# Designing a helical minibinder against a bacterial Fido domain-containing protein

The binder covers a mostly helical surface on its target, a bacterial Fido domain-containing protein. A glutamate-rich stretch runs beside a patch of hydrophobic side chains, with a short strand and a loop along one edge.

Target sequence: MARSGKSIIHYLSEAEIIAINEEMVSEFGGIHGVRDLTLLRSAIGRPQMSVGFQDAYKSLFDKAAALLHSIINNHPFLDGNKRTSLFSAISFLERNKWSVEFKRKEAVKFTRKAHNEDYSVEQISKWLKEHSVKISP

Starting binder, 85 residues: DYYEEAKKAYKKFQKDYKKVIKLEVRYLIIRLFYSDDDDDDDDTKKKLKKIDKKIKKALKKLKKSAKKFKKAYDKYLKYKLKLQQ

Co-folded model of the target and the binder:
Amino acid sequence: MARSGKSIIHYLSEAEIIAINEEMVSEFGGIHGVRDLTLLRSAIGRPQMSVGFQDAYKSLFDKAAALLHSIINNHPFLDGNKRTSLFSAISFLERNKWSVEFKRKEAVKFTRKAHNEDYSVEQISKWLKEHSVKISP
Amino acid sequence: DYYEEAKKAYKKFQKDYKKVIKLEVRYLIIRLFYSDDDDDDDDTKKKLKKIDKKIKKALKKLKKSAKKFKKAYDKYLKYKLKLQQ
Repeated sequence: MARSGKSIIHYLSEAEIIAINEEMVSEFGGIHGVRDLTLLRSAIGRPQMSVGFQDAYKSLFDKAAALLHSIINNHPFLDGNKRTSLFSAISFLERNKWSVEFKRKEAVKFTRKAHNEDYSVEQISKWLKEHSVKISP
Repeated sequence: DYYEEAKKAYKKFQKDYKKVIKLEVRYLIIRLFYSDDDDDDDDTKKKLKKIDKKIKKALKKLKKSAKKFKKAYDKYLKYKLKLQQ
């Protein structure tokens, strides 16, 4: 593996995304639990998908958006899927040195629209990029 | 036995890992959902500072339990390999 030719991307684990959902349900209400583990694993794997030995989602923002899009649409949890999708994408970006910054009203509005209006990965990626600032080393 | 010791250490490691994630998510909730007004509320800054200290403490615990699990798992593997000889 060529260490110098490729930056390392830090992905969220299944355990981490389940823990995010547990916190969303604890804070905002609902029933704890995974509704469909297969759909959850599909969502978690999407940012790392390959086409012809190349990533299907190339930028960090495309990867974060794919994660958000997949959780919100696959509905893998009993409750909190919208919030879990957003906070999972944020956590992924922050693990990879991008701070996501927005006002609460903007985040609520965006998440509601992304679900209700069936936003594409590209639309979600653009929103995330516009609301992210690189964390200095 | 070695297997049970490794299993116990893994459970402790998982618990410590979950604690870190819980605190990091709480930090994000406060930062993003409770500090959206014009004033940078001193109470919000205090809460974030408190949670940041808790995160640092939780990361120290996680580092310890991860190391203990690795040691216990390595002992289990050595024992298992010895039985194959």

The target's acidic stretch includes Glu16, Glu22, Glu23 and Glu27, and its hydrophobic patch includes Ile20, Met24, Phe28, Phe87, Ile90 and Phe102. The binder lays its first helix across both. Every structure and every effect on binding described here is computed, not measured.

All substitutions are in the binder. Each variant is built on, and compared with, the parent sequence, meaning the best design up to that point.

## 1. Leu32Tyr

Leu32, late in the first helix, rests against target Ile90 and Phe102. Variant Leu32Tyr is predicted to be affinity-lowering and is discarded. The tyrosine keeps those neighbors, reaches target Phe87 and hydrogen-bonds to the backbone of target Val100, while salt bridges shift elsewhere. The contacts do not readily explain the loss, though a rigid ring may fit less comfortably than leucine.

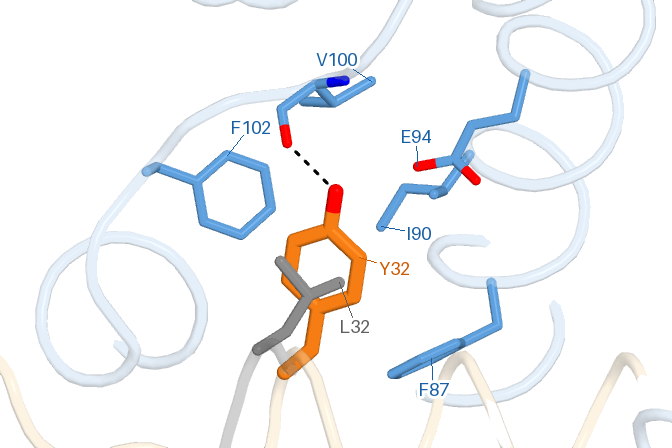
Leu32Tyr, with the old side chain in gray, the new one in orange, and target Phe87, Ile90, Glu94, Val100 and Phe102 in blue. Only one of the repeated predictions is pictured each time, with dashes for its possible hydrogen bonds; some don't hold up in repeat predictions, and the text doesn't count them.

## 2. Asp36Asn

Asp36, in the loop after the first helix, forms a salt bridge with target Arg104. The computed effect of Asp36Asn on binding is neutral, so the parent sequence stands. The uncharged asparagine finds no lasting partner, and binder Lys18 and Arg26 also lose their salt bridges. These ion pairs probably contribute little, as is common where water competes for the charges.

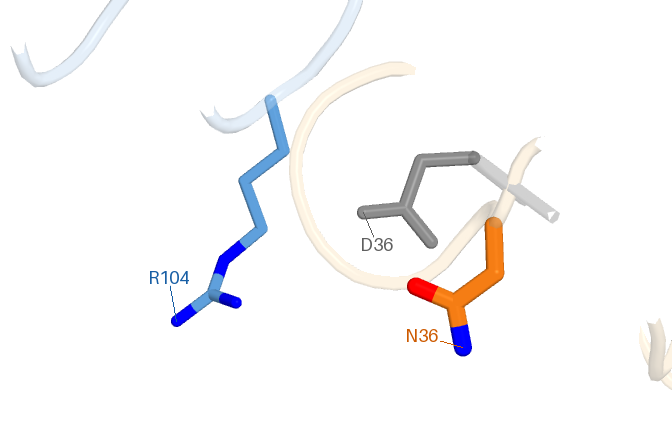
Asp36Asn beside target Arg104.

## 3. Ile29Asn

Ile29, on the first helix, sits among target Met24, Glu27, Phe28 and Phe87. Set against the parent sequence, the Ile29Asn variant is modelled as a far weaker binder and is dropped. It cannot be placed reliably on the target, so its contacts are unknown. A small polar amide is presumably a poor replacement for hydrocarbon in this largely nonpolar setting.

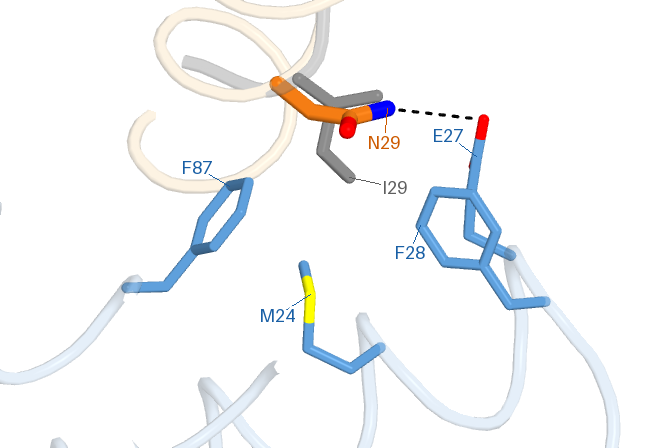
Ile29Asn with target Met24, Glu27, Phe28 and Phe87.

## 4. Leu28Val

The neighboring Leu28 lies against target Phe87 and Ile90. Variant Leu28Val is predicted to be strongly affinity-lowering, and leucine stays. No trustworthy bound arrangement emerges. Valine is also hydrophobic, but it is shorter and less favorable in a helix, so reach and shape probably matter here.

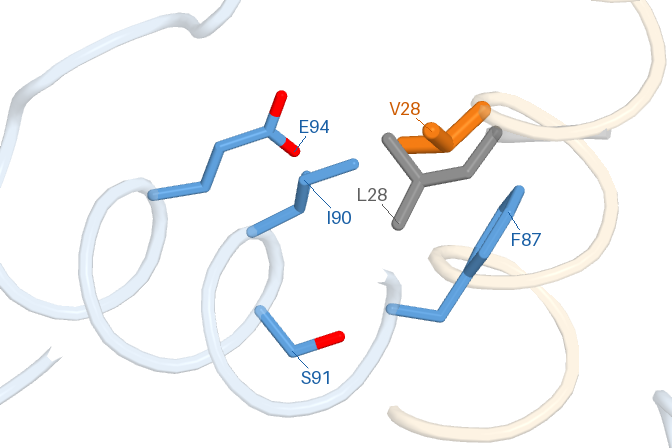
Leu28Val with target Phe87, Ile90, Ser91 and Glu94.

## 5. Lys18Val

Lys18, earlier in the helix, makes a salt bridge with target Glu22. The predicted effect of Lys18Val on binding is favorable, and this variant becomes the parent sequence. Valine itself only grazes target Ala19. However, binder Lys22 now rests on target Ala19 and Glu22, and binder Arg31 pairs with target Glu101, although binder Phe33 loses its backbone hydrogen bond. The benefit may come indirectly, from how the helix settles.

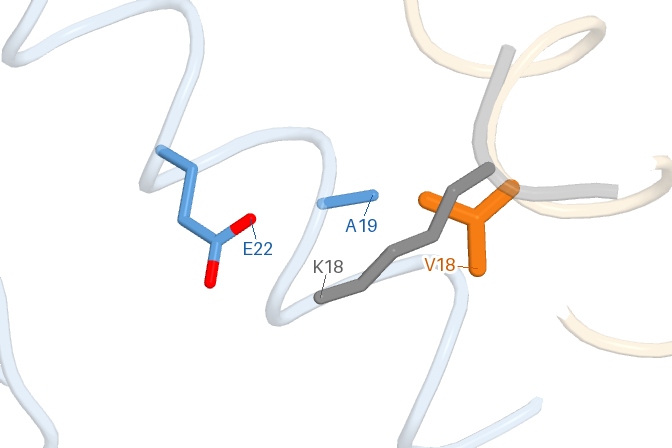
Lys18Val with target Ala19 and Glu22.

## 6. Val25Trp, Ile29His and Tyr34Leu

Along the first helix, Val25 touches target Ile20 and Glu23, Ile29 sits in the hydrophobic patch, and Tyr34 hydrogen-bonds to target Glu27. The triple variant is expected to bind far more weakly than the parent sequence and is discarded. Its position on the target is too uncertain to interpret. Bulk at 25 and polarity at 29 are both plausible causes, but their effects cannot be separated.

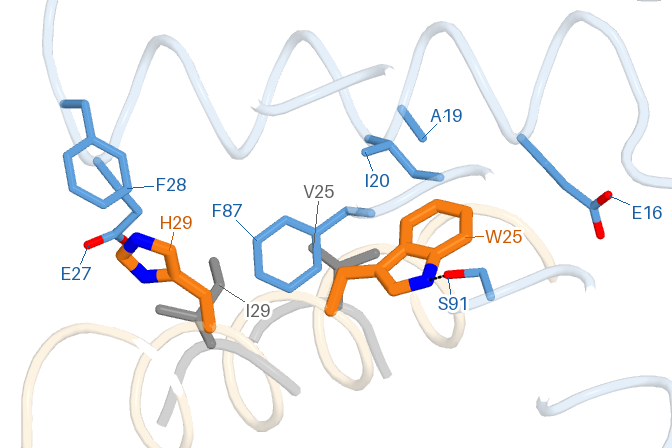
Ile29His and Val25Trp among target residues including Ile20, Glu27, Phe28 and Phe87.

## 7. Arg26Lys

In the parent sequence, Arg26 on the first helix makes only glancing contact with target Glu23. Variant Arg26Lys is computed to be affinity-preserving and is not adopted. Lysine settles against that same glutamate. Both side chains are long and positive, which probably suits the acidic stretch equally well.

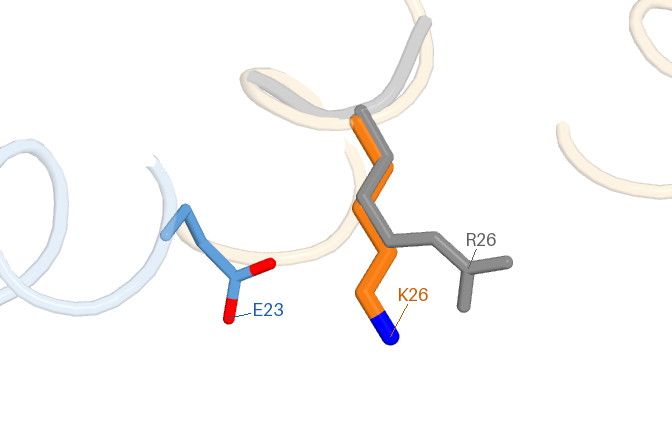
Arg26Lys beside target Glu23.

## 8. Ile21Thr

Ile21, in the middle of the helix, contacts target Glu16 and Ala19. The modelled effect of Ile21Thr on binding is neutral, and the parent sequence is unchanged. The threonine hydroxyl hydrogen-bonds to target Glu16. Among other shifts, binder Glu24 gains a salt bridge with target Arg95, while binder Ile29 loses touch with target Phe28. The gains and losses may simply cancel.

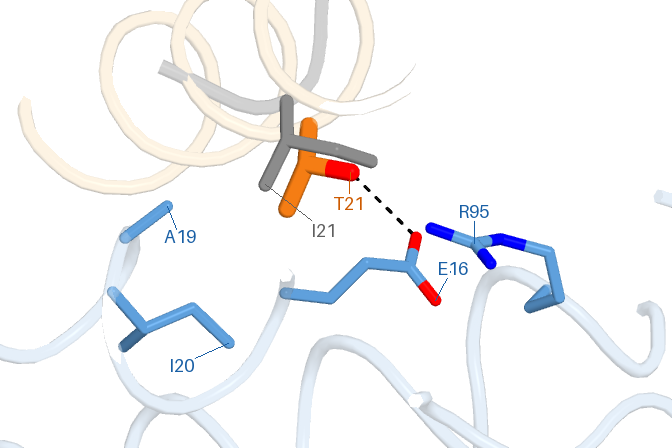
Ile21Thr with target Glu16, Ala19, Ile20 and Arg95.

## 9. Arg31Met

Arg31, late in the helix, forms salt bridges with target Glu94 and Glu101 and a hydrogen bond to the backbone of target Val100. Against the parent sequence, Arg31Met is a much weaker predicted binder, so arginine remains. The variant has no dependable docked position. Methionine offers length but neither charge nor a side-chain hydrogen-bond donor, which suggests that this polar network anchors the helix.

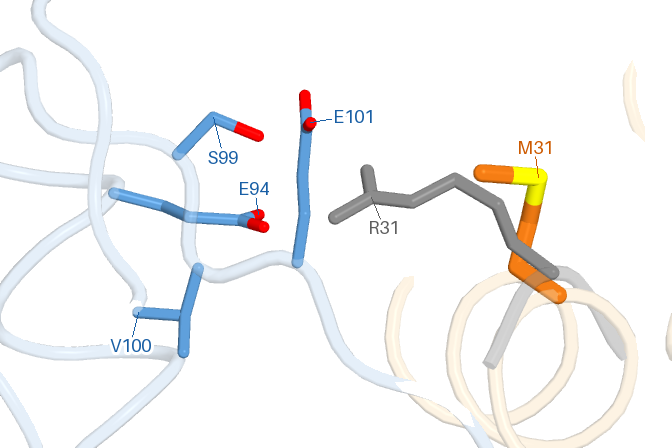
Arg31Met with target Glu94, Ser99, Val100 and Glu101.

## 10. Ile21Val, Leu32Phe and Tyr34Lys

Ile21 touches target Glu16 and Ala19, Leu32 meets target Ile90 and Phe102, and Tyr34 bonds to target Glu27. The combination is predicted to be affinity-lowering and is set aside. Val21 retains only target Glu16, Phe32 adds target Phe87, and Lys34 has no stable partner. Binder Phe33 also loses target Phe102. A ring at 32 may again fit poorly, although the other substitutions could be responsible.

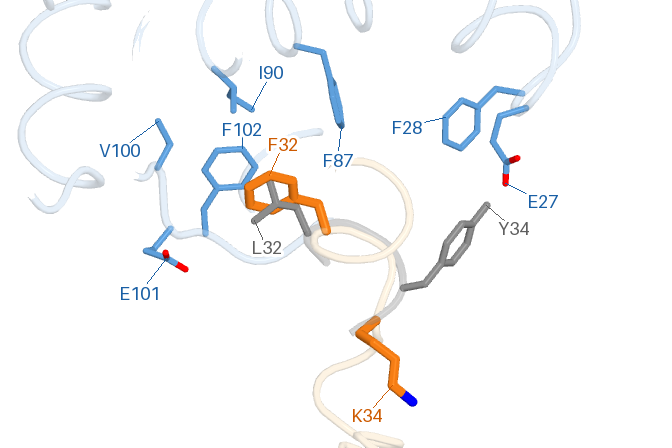
Leu32Phe and Tyr34Lys among target residues including Glu27, Phe87, Ile90 and Phe102.

## 11. Tyr17Val, Lys22Leu and Val25His

These helix positions face the acidic stretch. Tyr17 hydrogen-bonds to target Glu16, Lys22 pairs with target Glu22, and Val25 rests on target Ile20 and Glu23. The computed effect of the substitutions on binding is severely detrimental, and none is kept. The complex is too uncertain to reveal new contacts. Lost polar interactions and crowding at 25 could each contribute.

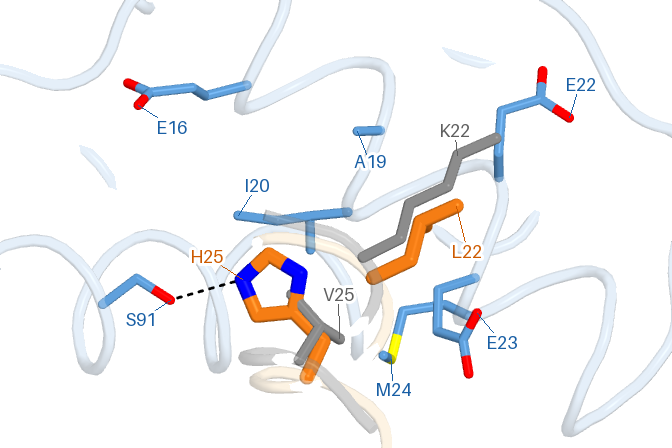
Val25His and Lys22Leu among target residues including Ala19, Ile20, Glu22 and Glu23.

## 12. Phe33Trp

Phe33, near the end of the helix, is surrounded by target Phe28, Phe87, Phe102, Arg104 and Ala107. The Phe33Trp variant is predicted to bind more strongly than the parent sequence and replaces it. Tryptophan keeps all these neighbors, extends to target Val108 and restores a backbone hydrogen bond with target Arg104. Its larger ring probably fills the pocket more completely.

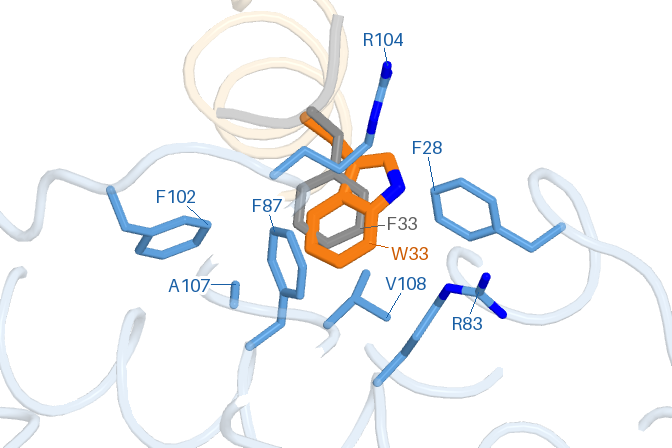
Phe33Trp with target Phe28, Arg83, Phe87, Phe102, Arg104, Ala107 and Val108.

## 13. Asp37Glu

Asp37 lies in the binder's acidic loop and has no persistent contact with the target. Variant Asp37Glu is modelled as affinity-preserving and is not carried forward. Glutamate likewise finds no partner. The backbone hydrogen bond of binder Trp33 disappears without evident cost, hinting that tryptophan's advantage lies mainly in packing.

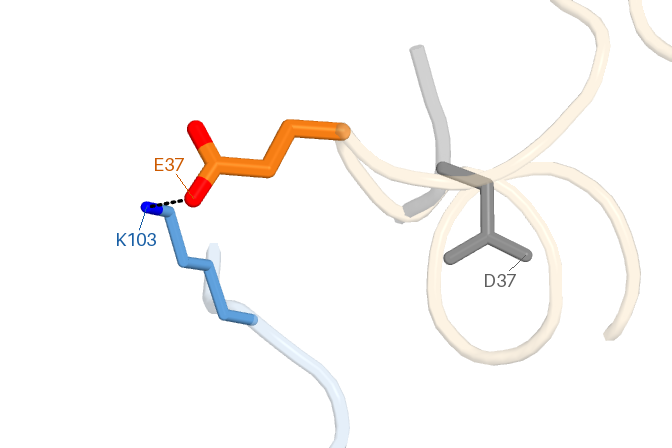
Asp37Glu near target Lys103.

## 14. Asp38Ser

Asp38, next along the loop, also makes no lasting target contact. The expected effect of Asp38Ser on binding is neutral, and aspartate stays. Serine is equally unengaged, so this position is probably too far from the target for its charge to matter.

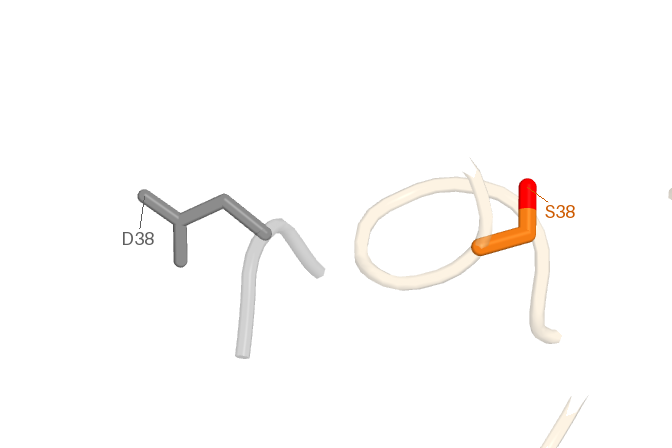
Asp38Ser, with the old binder laid onto the new pose and no target residue close enough to draw.

## 15. Val25Lys

Val25, which contacts target Ile20 and Glu23, now changes alone. Compared with the parent sequence, Val25Lys is computed to be a weaker binder and is dropped. Lysine stretches along target Ala19 and Ile20, pairs with target Glu16 and hydrogen-bonds to target Ser91. It also approaches the positive target Arg95, and binder Tyr17 loses its hold on target Glu16. Repulsion and the cost of accommodating a long, charged side chain may outweigh the new bonds.

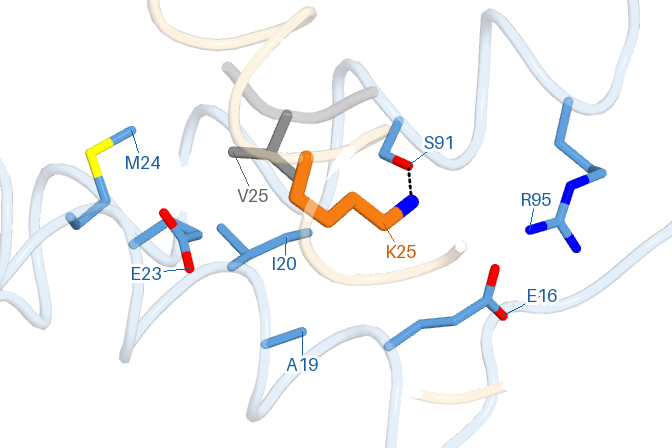
Val25Lys among target residues including Glu16, Ile20, Ser91 and Arg95.

## 16. Tyr17Leu, Ile21Thr and Lys63Asn

Tyr17 hydrogen-bonds to target Glu16, Ile21 touches target Glu16 and Ala19, and Lys63, on the second helix, has no regular target contact. This variant is predicted to be affinity-enhancing and becomes the parent sequence.

Leu17 lies against target Glu16, while Thr21 now supplies the hydrogen bond to it. Binder Glu24 gains a salt bridge with target Arg95, and Asn63 remains unengaged. Ile21Thr alone is neutral in an earlier background, so positions 17 and 21 may cooperate, but no single substitution can be credited.

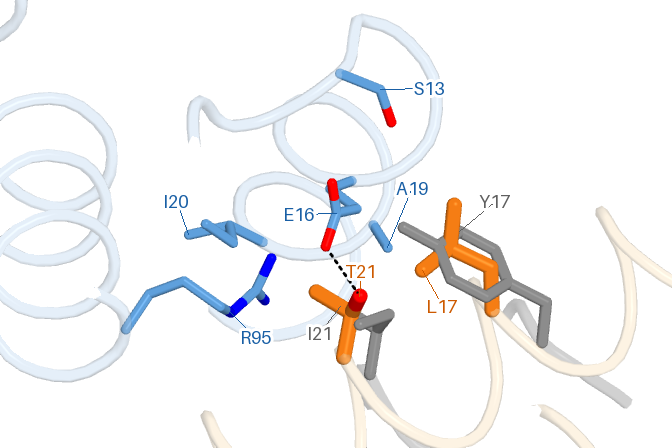
Ile21Thr and Tyr17Leu with target Ser13, Glu16, Ala19, Ile20 and Arg95.

## 17. Trp33Gln, Tyr34Lys and Asp37Glu

Trp33 fills its largely hydrophobic pocket, Tyr34 bonds to target Glu27, and Asp37 has no fixed partner. The modelled effect of these substitutions on binding is detrimental, and the parent sequence stands. Gln33 merely brushes target Arg104, while Lys34 and Glu37 hold on to nothing. Binder Leu32 also trades target Ile90 for Phe87. Since Asp37Glu alone is neutral, losing one or both aromatic rings is the likelier cause.

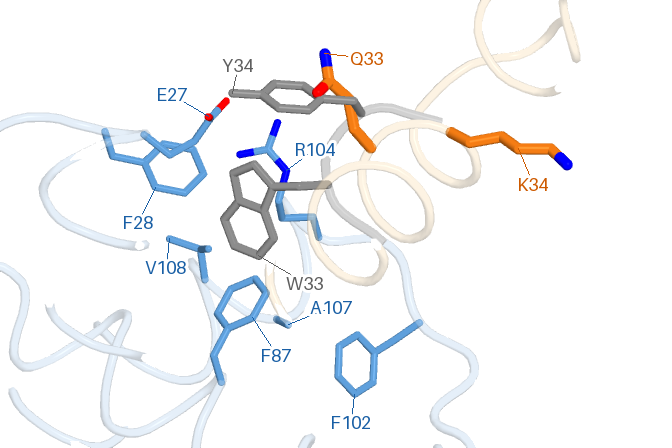
Trp33Gln and Tyr34Lys among target residues including Glu27, Phe28, Phe87, Phe102 and Arg104.

## 18. Ile29Phe

Ile29 still nestles among target Met24, Glu27, Phe28 and Phe87. The Ile29Phe variant is predicted to bind more weakly than the parent sequence and is not kept. Phenylalanine loses target Met24, and farther along the helix binder Thr21 loses its hydrogen bond and binder Glu24 its salt bridge. The penalty is milder than with asparagine, suggesting that the site needs hydrophobicity and also prefers isoleucine's shape.

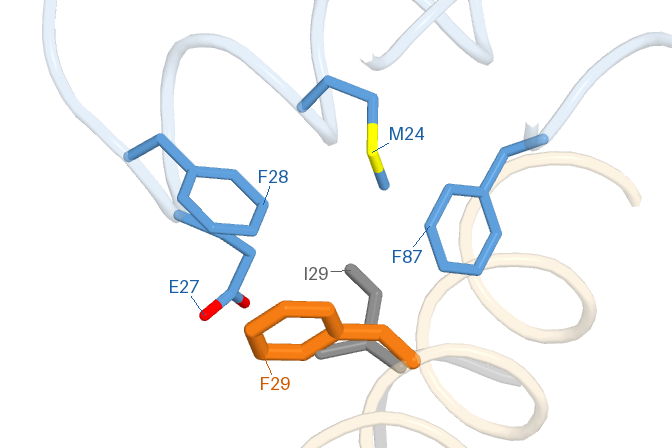
Ile29Phe with target Met24, Glu27, Phe28 and Phe87.

## What this target wants from a binder

The best design overall is variant 16, which carries Tyr17Leu, Lys18Val, Ile21Thr, Phe33Trp and Lys63Asn. It is predicted to bind far better than the starting design, with a confidently modelled interface.

Final sequence: DYYEEAKKAYKKFQKDLVKVTKLEVRYLIIRLWYSDDDDDDDDTKKKLKKIDKKIKKALKKLNKSAKKFKKAYDKYLKYKLKLQQ

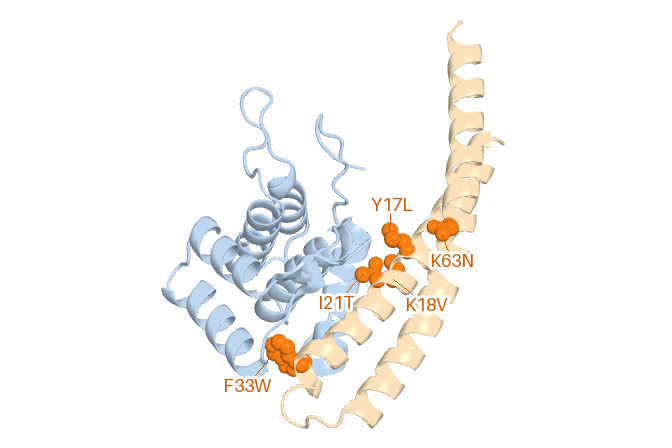
The whole final complex, with the target in pale blue, the binder in pale orange and the side chains that differ from the start as orange spheres.

The predictions favor a helix with closely fitted hydrophobic side chains over the patch around target Phe87. On the binder, that means compact valine at 25, leucine at 28 and 32, isoleucine at 29, and a large tryptophan ring at 33. Beside this core, they favor binder Arg31 reaching target Glu94, Glu101 and the Val100 backbone.

Along the acidic stretch, the favored binder has valine at 18 and combines Leu17 with Thr21 against target Glu16. It also retains Lys22 and Tyr34, facing target Glu22 and Glu27, although neither is tested alone. Binder position 26 and loop positions 36 to 38 tolerate the modest changes tried.

The predictions argue against a long, charged side chain at 25, a shorter one at 28, a polar or aromatic one at 29, loss of the charge at 31, and a ring at 32. In this core, they appear to reward fit more than added contacts.